# Reading an antibody interface on a methyltransferase domain

Our target is the methyltransferase type 11 domain-containing protein from *Caldiarchaeum subterraneum*, possibly a single domain of it.

Target sequence: MRKNVDDVAYLDYDTLSEGYDELYGDEQRAKHHHAVDRVREPVSRVCDAGCGTALFLETIRSRLGPVDYVGFDTAANMLAKAASRADAYTHLVQADANHMPFRCKVFSHLFCLTVIHHLNPQQFIREAHRTTTTKIIISQHKRLTPRLTGHPAEENETVDEIITIKPEPL

Starting antibody Fv, heavy chain (HC) then light chain (LC), each numbered sequentially from its first residue: VH: QVQLVQSGAEVKKPGSSVKVSCKASGGSFSERPISWVRQAPGQGLEWMGGILPVIDVTNYAQKFQGRVTITADESTSTAYMELSSLRSEDTAVYYCARSGPDSFGLAFWGQGTLVTVSS VL: DIQMTQSPSSLSASVGDRVTITCRASQSIMDLLNWYQQKPGKAPKLLIYAADNLQSGVPSRFSGSGSGTDFTLTISSLQPEDFATYYCQQTLGQDITFGQGTKVEIK

Structure prediction before any mutation:
């Protein structure tokens, strides 16, 4: 069972939810823009692994237009909130990033934004390679573990660093 | 040169079910959403739901939730719409339609399938 | 539930006329609005997507405009083949909805 390092900050997430969103919302948007800055190739379908409430959809729509967006998360209550942001080109799925219910090579770009410390990084990256054709973009917290290692990371002004991976062909 | 060819007209009794097929050719079947839209005689267009075959995710219009089932068979490039518990007001032409690769509207339409529900 | 209201419900016009059809959304839908043409006994045909983008193969006399809640389809010079029913469609919500239609008839 995973436990946060500061019990006061994690005692009651629901009670802190408005303050939490304000405290972290601008930084999340900054991370999202940095992640999309790594897109250089044509986009056919994007995956947001661990999408939460799908805040990333705002950046996808403003930067990439109405491409097909597939967001998935294990948390049904997060996906219920994500549905209020959904449009006709938004596809929400309840799923585990370590065992993605998608066939090989169905996404051009896959994003994993500040989620990998909740995952098994090696299982996740194997699934990301399997499902993605063009680019895998991971934003991971500089201080939290587990992290994906063995790849060059680009730092920015946020608490995250970005790893960009070209998926292996099948 | 995407083409959508639907199954033929059907006459059904109230309370039964109908399953309409939509076979795609001339393009990638799985890559964009396929929608089902119906039109009662003299009436407008009504979206029933759709499917994105590549990931097998469906969405249904609230009005049809619980009565409609939409599926896709990628091996035959065929989508299906099944409507259960038919009533006379379900008499309509049923269309399948698909978004184009760069278009966010329904660029490709089947010829339509007339379903008549009568006793 | 996003309601789409078209105006007028029907109109009569002559070949060569400029025709304007409006569509109003019950809430802002940004530019997520499509226009379709349907002739009797035929499937609808996409004319305009995302408010103002002309679908490939559609004549340039058709144009779309608007954003937010108010949208317009314009036919700059009506032709004999343009007598049809026109529908708008919003795609913002997961429940896609169409306008009730506007019938364009020969005067």
């Amino acid at each position: 069972m995973r436990k946060n390092v500061d019990d006061v900050a994690y005692l009651d997430y629901d009670t802190l939810s408005e303050g939490y969103d304000e405290l972290y919302g601008d930084e999340q948007r900054a991370k999202h823009h940095h992640a999309v800055d790594r897109v250089r190739e044509p986009v056919s379908r994007v995956c947001d692994a661990g999408c939460g409430t799908a805040l990333f959809l705002e950046t996808i729509r403003s930067r990439l237009g109405p491409v097909d967006y597939v967001g998935f998360d294990t948390a049904a209550n997060m996906l219920a909130k994500a549905a209020s942001r959904a449009d006709a080109y938004t596809h929400l799925v309840q799923a585990d990033a370590n065992h993605m219910p998608f066939r090989c090579k169905v996404f051009s770009h896959l994003f994993c934004l500040t989620v990998i410390h909740h995952l098994n990084p090696q299982q996740f990256i194997r699934e990301a390679h399997r499902t993605t054709t063009t680019k895998i973009i991971i934003s991971q917290h500089k201080r939290l573990t587990p992290r994906l290692t063995g790849h060059p990371a680009e730092e920015n002004e946020t608490v995250d660093e970005i790893i960009t991976i070209k998926p292996e062909p099948l | 040169q995407v083409q959508l060819v639907q199954s033929g007209a059907e006459v059904k009794k109230p309370g039964s079910s109908v399953k309409v097929s939509c076979k795609a050719s001339g393009g990638s079947f799985s890559e964009r959403p396929i929608s089902w839209v119906r039109q009662a005689p003299g009436q407008g267009l009504e979206w029933m739901g759709g499917i994105l075959p590549v990931i097998d995710v469906t969405n249904y219009a609230q009005k049809f939730q619980g009565r409609v089932t939409i599926t896709a068979d990628e091996s035959t490039s065929t989508a299906y719409m099944e409507l259960s518990s038919l009533r006379s007001e379900d008499t309509a032409v049923y269309y399948c339609a698909r978004s184009g690769p760069d278009s966010f509207g329904l660029a490709f339409w089947g010829q339509g399938t007339l379903v008549t529900v009568s006793s | 539930d996003i309601q789409m209201t078209q105006s007028p419900s029907s109109l009569s016009a002559s070949v060569g006329d400029r025709v304007t059809i409006t569509c109003r959304a019950s809430q802002s839908i940004m530019d997520l609005l499509n226009w379709y043409q349907q002739k009797p006994g035929k499937a609808p045909k996409l004319l305009i997507y995302a408010a103002d983008n002309l679908q490939s193969g559609v004549p340039s006399r058709f144009s779309g405009s608007g954003s937010g809640t108010d949208f317009t389809l314009t036919i700059s010079s009506l032709q004999p083949e343009d007598f049809a029913t026109y529908y708008c469609q919003q795609t913002l919500g997961q429940d896609i909805t169409f306008g009730q239609g506007t019938k364009v008839e020969i005067k």

Everything said here about structure and binding comes from computational prediction; none of it has been measured in a laboratory.

## HC CDR1 and CDR2

The first round makes one substitution in HC CDR1, R to H at position 32. It scores far below the baseline, which stays as the starting design. In that design, HC R32 forms a salt bridge with the target's D68. The model does not settle on a dependable placement for H32, so its new contacts can't be read. A likely reason for the drop is charge: histidine is mostly neutral near physiological pH, and so a weaker partner for an acidic residue.

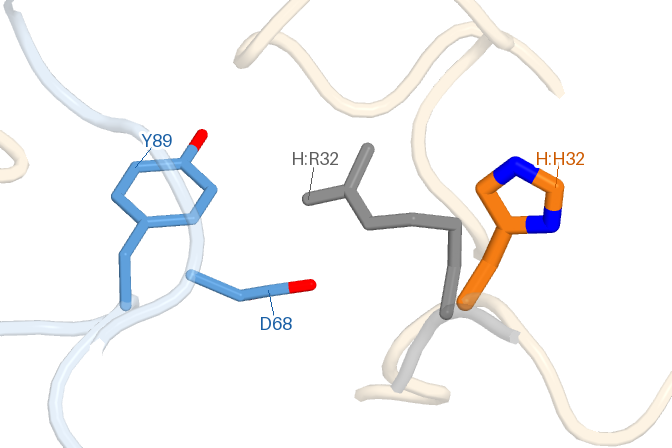
HC R32H, with the old side chain in gray, the new one in orange and the target's D68 and Y89 in blue. Throughout, dashed lines are the polar contacts of just the one model drawn; a bond that most other predictions lack is treated as absent in the text.

We move to HC CDR2, with I to K at position 55. The substitution is predicted to be severely damaging, and the baseline is unchanged. I55 sits against the target's V70 and F102, two nonpolar side chains. The placement of K55 is uncertain, but the chemistry suggests a problem: lysine brings a positive charge into a greasy patch that offers it nothing obvious in return.

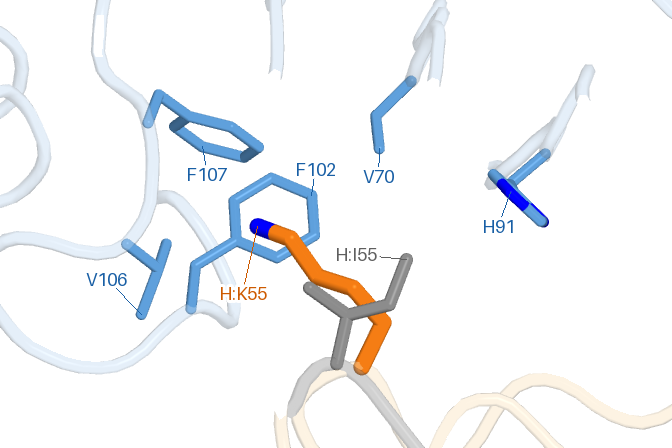
HC I55K, laid onto the earlier design's pose, with the target's V70, H91, F102, V106 and F107.

Back in HC CDR1, the substitution is P to G at position 33. Predicted binding is far weaker, and we keep the starting design. P33 makes only light contact with the target's D68 and H91, so the contacts alone would not lead us to expect so large a fall. Glycine has no side chain to offer the target, and that may be part of the cost, though the variant's own pose is too uncertain to check.

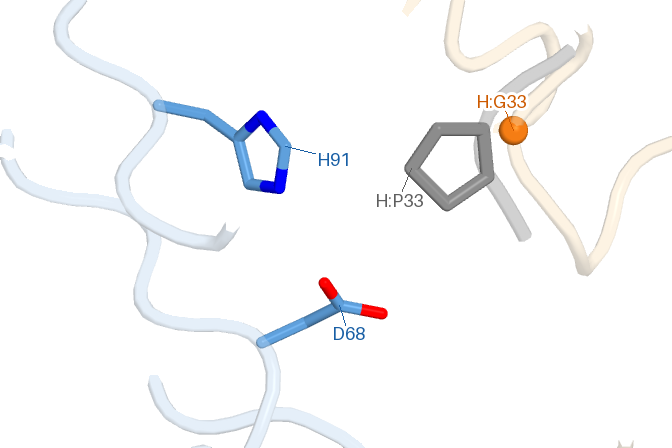
HC P33G, laid onto the earlier design's pose, with the target's D68 and H91.

## LC CDR3 and the facing HC loop

Now the light chain: I to L at position 96, in LC CDR3. The modelled interaction gets weaker, and the baseline holds. I96 rests against the target's A88. Leucine is just as nonpolar and about the same size, so hydrophobicity can't explain the loss. The different branching of the side chain may matter, but with no reliable placement for L96, that stays a guess.

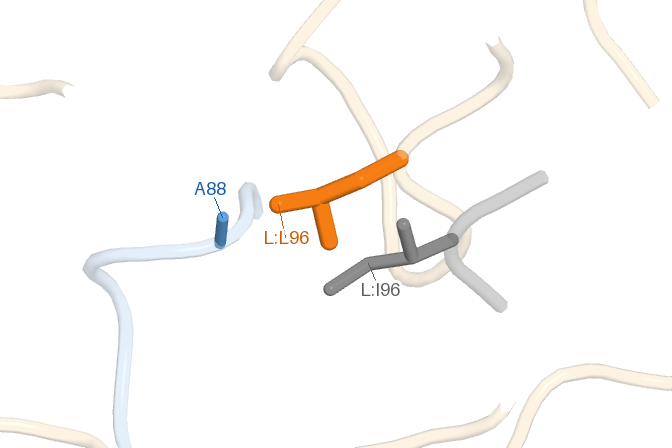
LC I96L, with the target's A88.

We return to HC position 55, this time with I to V. This variant scores below the baseline, though the drop is smaller than the one for lysine, and it is not carried forward. Valine keeps the nonpolar character that suits the target's V70 and F102, but it is smaller than isoleucine. Reduced contact with that patch is a reasonable inference, although the model leaves the position of V55 unsettled.

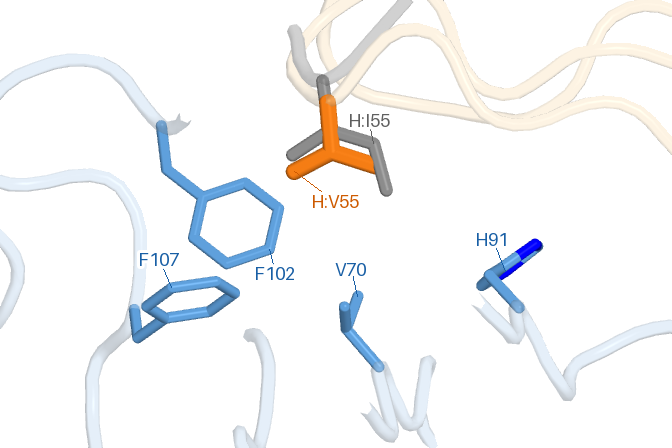
HC I55V, with the target's V70, H91, F102 and F107.

In LC CDR3, the next substitution is T to R at position 91. It is predicted to be highly damaging, and the starting design remains the baseline. T91 joins the target's A88 through a hydrogen bond between the two backbones. Any residue has a backbone, so the side chain is the suspect: arginine is much larger and charged, and may not fit where threonine does. Its modelled placement is too uncertain to confirm this.

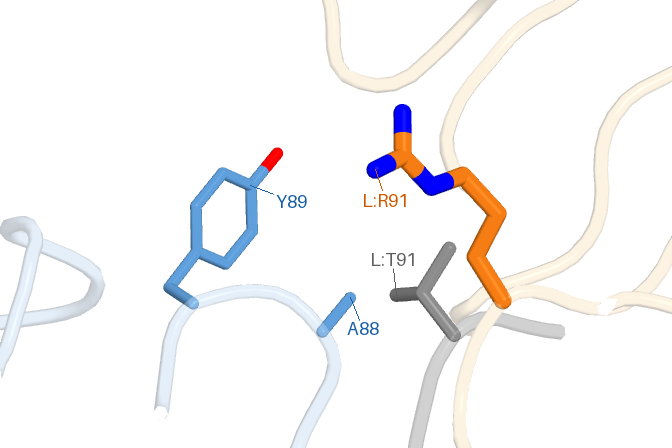
LC T91R, with the target's A88 and Y89.

## HC CDR2 around the target's H91

In HC CDR2, we take V to T at position 57. Predicted binding is far stronger, and this variant becomes the new baseline. V57 only grazes the target's V93. T57 instead forms a hydrogen bond to the target's H91 and lies against it. Threonine carries a hydroxyl that valine lacks, which plausibly makes the difference.

The surroundings shift too. HC P33 now contacts the target's D68 and Y89, and HC W47 reaches A88. In exchange, HC F104 loses its contact and backbone hydrogen bond with Y89, and LC T91 loses its backbone bond with A88. The gain comes despite those losses.

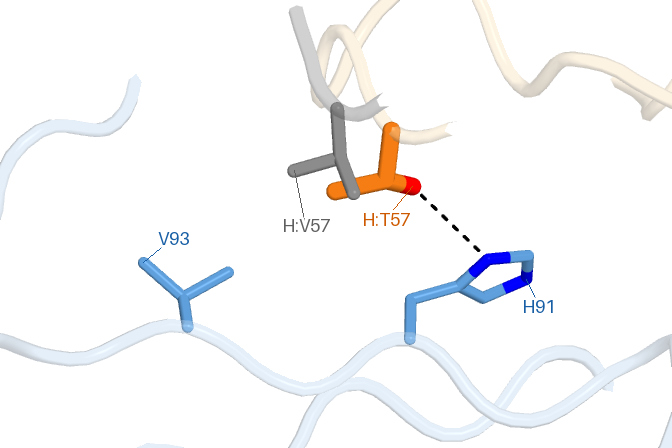
HC V57T, with the target's H91 and V93.

On this new baseline, the substitution is V to I at HC position 54. It is predicted to be tolerated, scoring about level with the baseline, which we keep. V54 sits against the target's R103 and V106; I54 keeps both and adds R45. The two side chains are alike in character, and the extra contact brings no visible benefit.

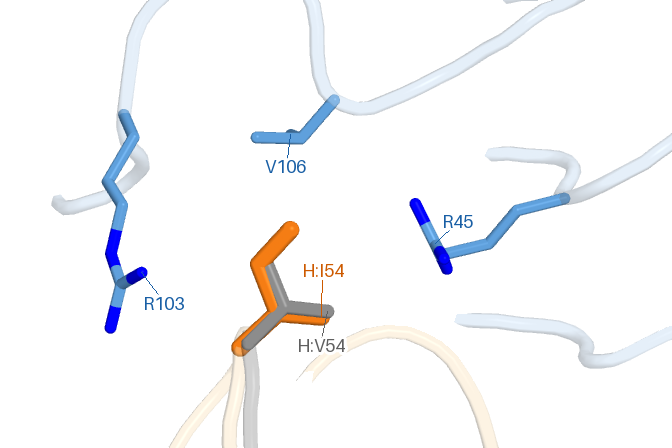
HC V54I, with the target's R45, R103 and V106.

This round makes two substitutions together: L to N at HC position 52 and G to H at LC position 93. The pair scores far below the baseline and is dropped. L52 lies against the target's H91, while LC G93 has slight contact with D87 and A88. Replacing a nonpolar leucine with polar asparagine could hurt, and so could adding a bulky ring where there was only glycine. Neither new residue is placed reliably, and the round cannot divide the blame.

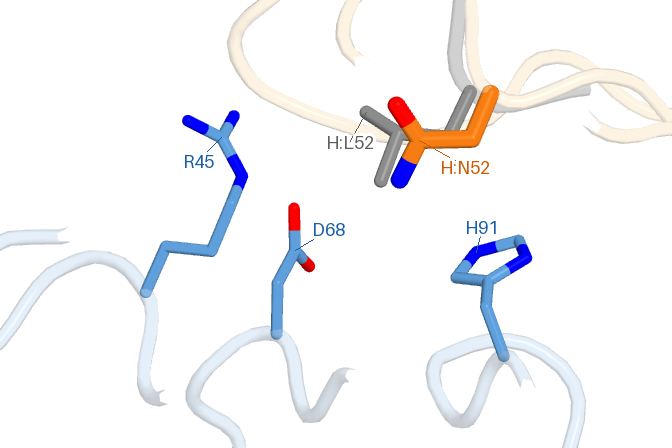
HC L52N, one of the round's two substitutions, with the target's R45, D68 and H91.

## HC position 59 and the CDR3 loops

Another pair follows: N to G at HC position 59, in CDR2, and L to A at LC position 92, in CDR3. Predicted binding is far weaker, and the baseline stays. The N59 side chain hydrogen-bonds to the target's backbone at A88 and T90, and LC L92 rests on R61. Glycine has no side chain to make those bonds, and alanine has much less surface than leucine. Either loss could contribute, and this round can't separate them.

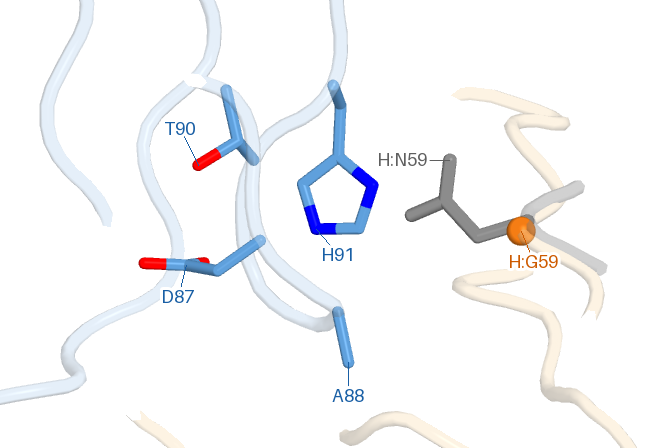
HC N59G, one of the round's two substitutions, laid onto the earlier design's pose, with the target's D87, A88, T90 and H91.

In HC CDR3, we have F to H at position 104. The variant scores below the baseline and is set aside. F104 touches the target's P66 and V67. H104 keeps both, adds D68 and Y89, and gains two hydrogen bonds: one from its side chain to the backbone of P66, one from its own backbone to Y89. On paper that is a richer set of contacts, so the contacts do not explain the lower score.

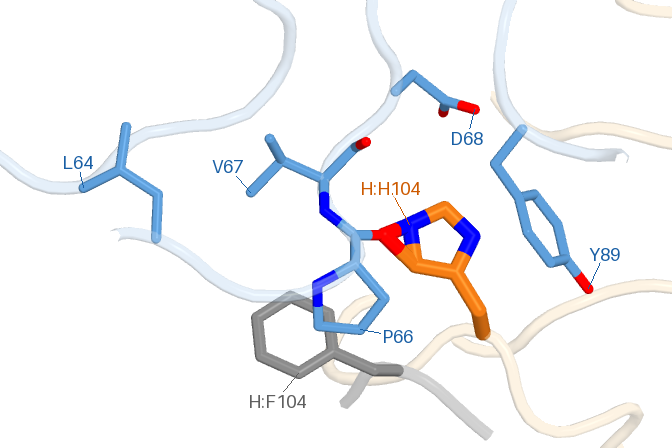
HC F104H, with the target's L64, P66, V67, D68 and Y89.

Two HC substitutions come together here: N to D at position 59 and F to L at position 104. They are predicted to be strongly damaging as a pair, and the baseline is unchanged. Aspartate is close to asparagine in size but brings a negative charge and lacks the amide; leucine is nonpolar but not aromatic. Both replaced residues touch the target in the baseline, neither new one has a trustworthy placement, and their effects cannot be told apart.

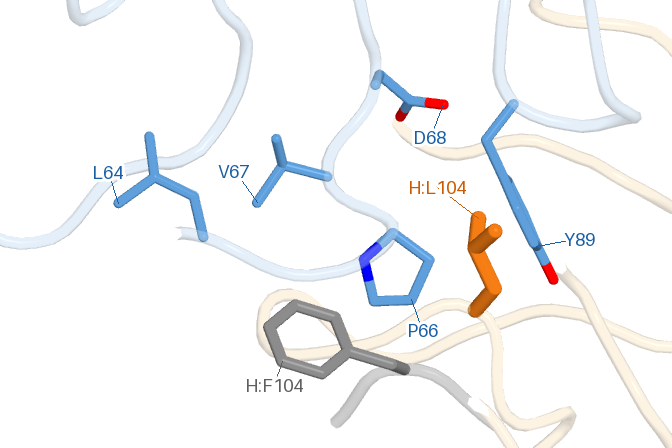
HC F104L, one of the round's two substitutions, laid onto the earlier design's pose, with the target's L64, P66, V67, D68 and Y89.

Now HC position 59 alone, N to T. It scores far below the baseline, which we keep. T59 makes no lasting contact with the target, so the bonds to the backbone of A88 and T90 are gone. Threonine can hydrogen-bond, but it is shorter and has no amide, which may leave it unable to replace asparagine. HC W47 also loses A88, while HC F104 regains a backbone hydrogen bond to Y89 that does not rescue the score.

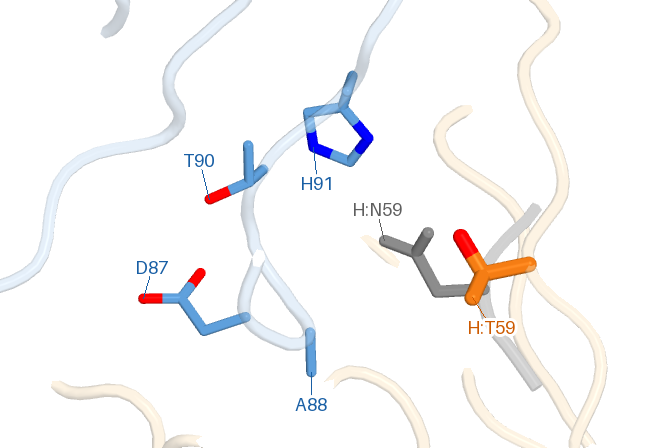
HC N59T, with the target's D87, A88, T90 and H91.

The same position takes N to L. Predicted binding is again far weaker, and the baseline stands. Leucine is similar in size to asparagine, but its side chain cannot hydrogen-bond at all. That fits the loss, even though the model is unsure where L59 sits.

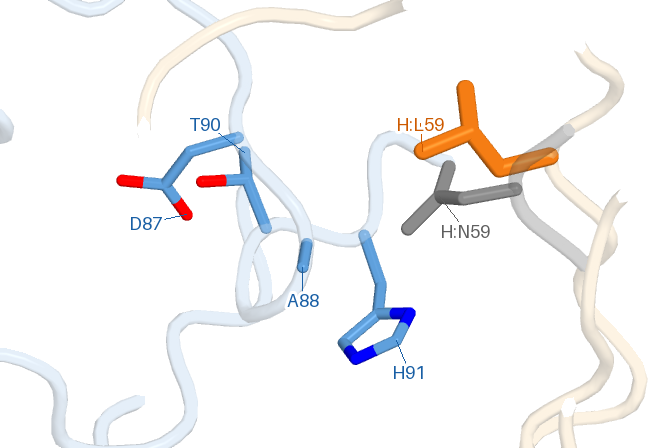
HC N59L, with the target's D87, A88, T90 and H91.

This round pairs F to Y at HC position 104 with Q to K at LC position 94. Together they score above the baseline, and the double variant replaces it. Y104 stays aromatic and keeps P66, though contact with V67 drops out. K94 keeps the side-chain hydrogen bond that Q94 makes to the backbone of the target's A83. Meanwhile, the salt bridge between HC R32 and D68 disappears. Nothing in these contacts accounts for the improvement, and the credit can't be assigned to either substitution.

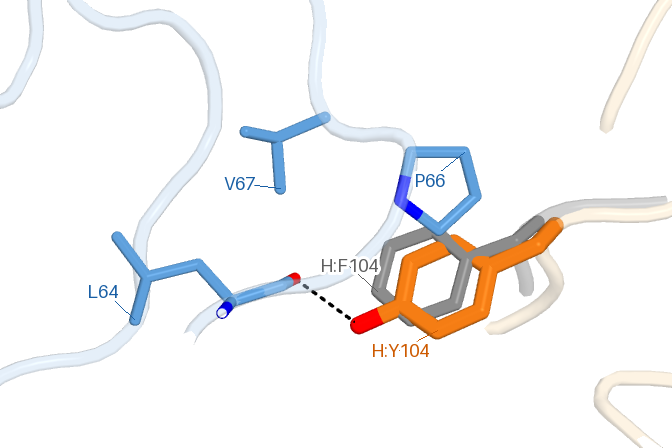
HC F104Y, one of the round's two substitutions, with the target's L64, P66 and V67.

## HC CDR2 and CDR1 on the current baseline

At HC position 57, the substitution is T to V, restoring the original residue. The modelled interaction gets far weaker, and T57 stays. V57 still touches the target's H91 but loses the hydrogen bond, which supports the earlier inference about the hydroxyl. Other contacts go as well: P33 with Y89, I55 with F107, and N59 with the backbone of A88. The salt bridge between R32 and D68 returns, yet it does not make up the difference.

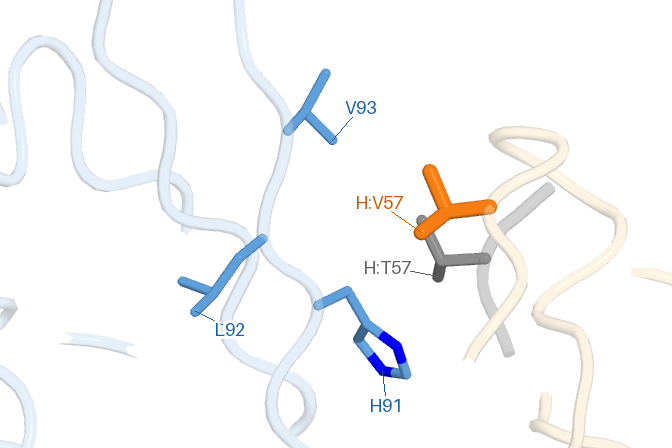
HC T57V, with the target's H91, L92 and V93.

At HC position 33, we take P to V. It is predicted to be advantageous, scoring above the baseline, and is carried forward. P33 touches the target's D68 and Y89; V33 keeps only Y89. Valine is nonpolar, which suits an aromatic neighbor, but so is proline, and the contact list gets shorter. The contacts therefore leave this gain unexplained.

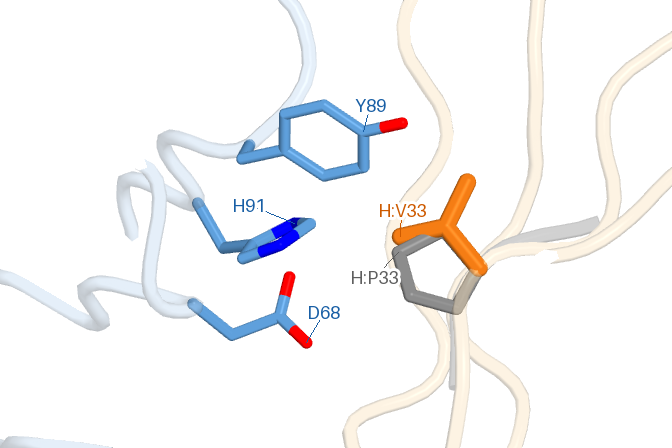
HC P33V, with the target's D68, Y89 and H91.

That was the last round, and its variant is the best design overall. It carries V57T, F104Y and P33V in HC and Q94K in LC, and its predicted binding is far stronger than the starting design's.

Final design, HC then LC: VH: QVQLVQSGAEVKKPGSSVKVSCKASGGSFSERVISWVRQAPGQGLEWMGGILPVIDTTNYAQKFQGRVTITADESTSTAYMELSSLRSEDTAVYYCARSGPDSYGLAFWGQGTLVTVSS VL: DIQMTQSPSSLSASVGDRVTITCRASQSIMDLLNWYQQKPGKAPKLLIYAADNLQSGVPSRFSGSGSGTDFTLTISSLQPEDFATYYCQQTLGKDITFGQGTKVEIK

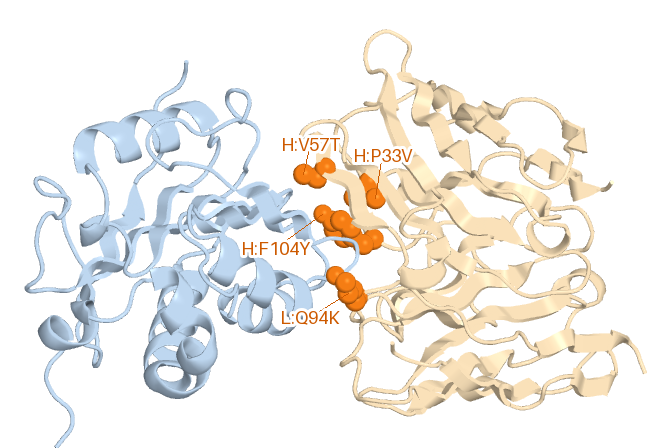
The whole final complex, with the target in pale blue, the binder in pale orange and the side chains that differ from the start as orange spheres.

## What this target wants from a binder

The predictions favor a heavy chain whose CDR2 does much of the work. Position 57 wants a small side chain that can hydrogen-bond to the target's H91: threonine beats valine on two different baselines. Position 59 wants asparagine, bonded to the backbone of A88 and T90; threonine and leucine each fail there alone, and glycine and aspartate fail in pairs. Position 55 wants a nonpolar side chain as large as isoleucine, since valine loses ground and lysine loses far more. Position 54 accepts valine or isoleucine. Leucine at 52 looks worth keeping, but its only test is tied to a second substitution.

In HC CDR1, position 33 favors valine over proline and does badly with glycine. Arginine is preferred to histidine at 32, although its salt bridge to D68 comes and goes without tracking the score. At HC 104, an aromatic ring beside P66 looks suitable: histidine scores lower than phenylalanine, while tyrosine improves matters only in company with LC K94.

On the light chain, the predictions favor isoleucine at 96 and threonine at 91, near A88, with arginine at 91 a clear thing to avoid. More broadly, they warn against charge in the greasy patch around V70 and F102, and against giving up the side-chain hydrogen bonds at HC 57 and 59.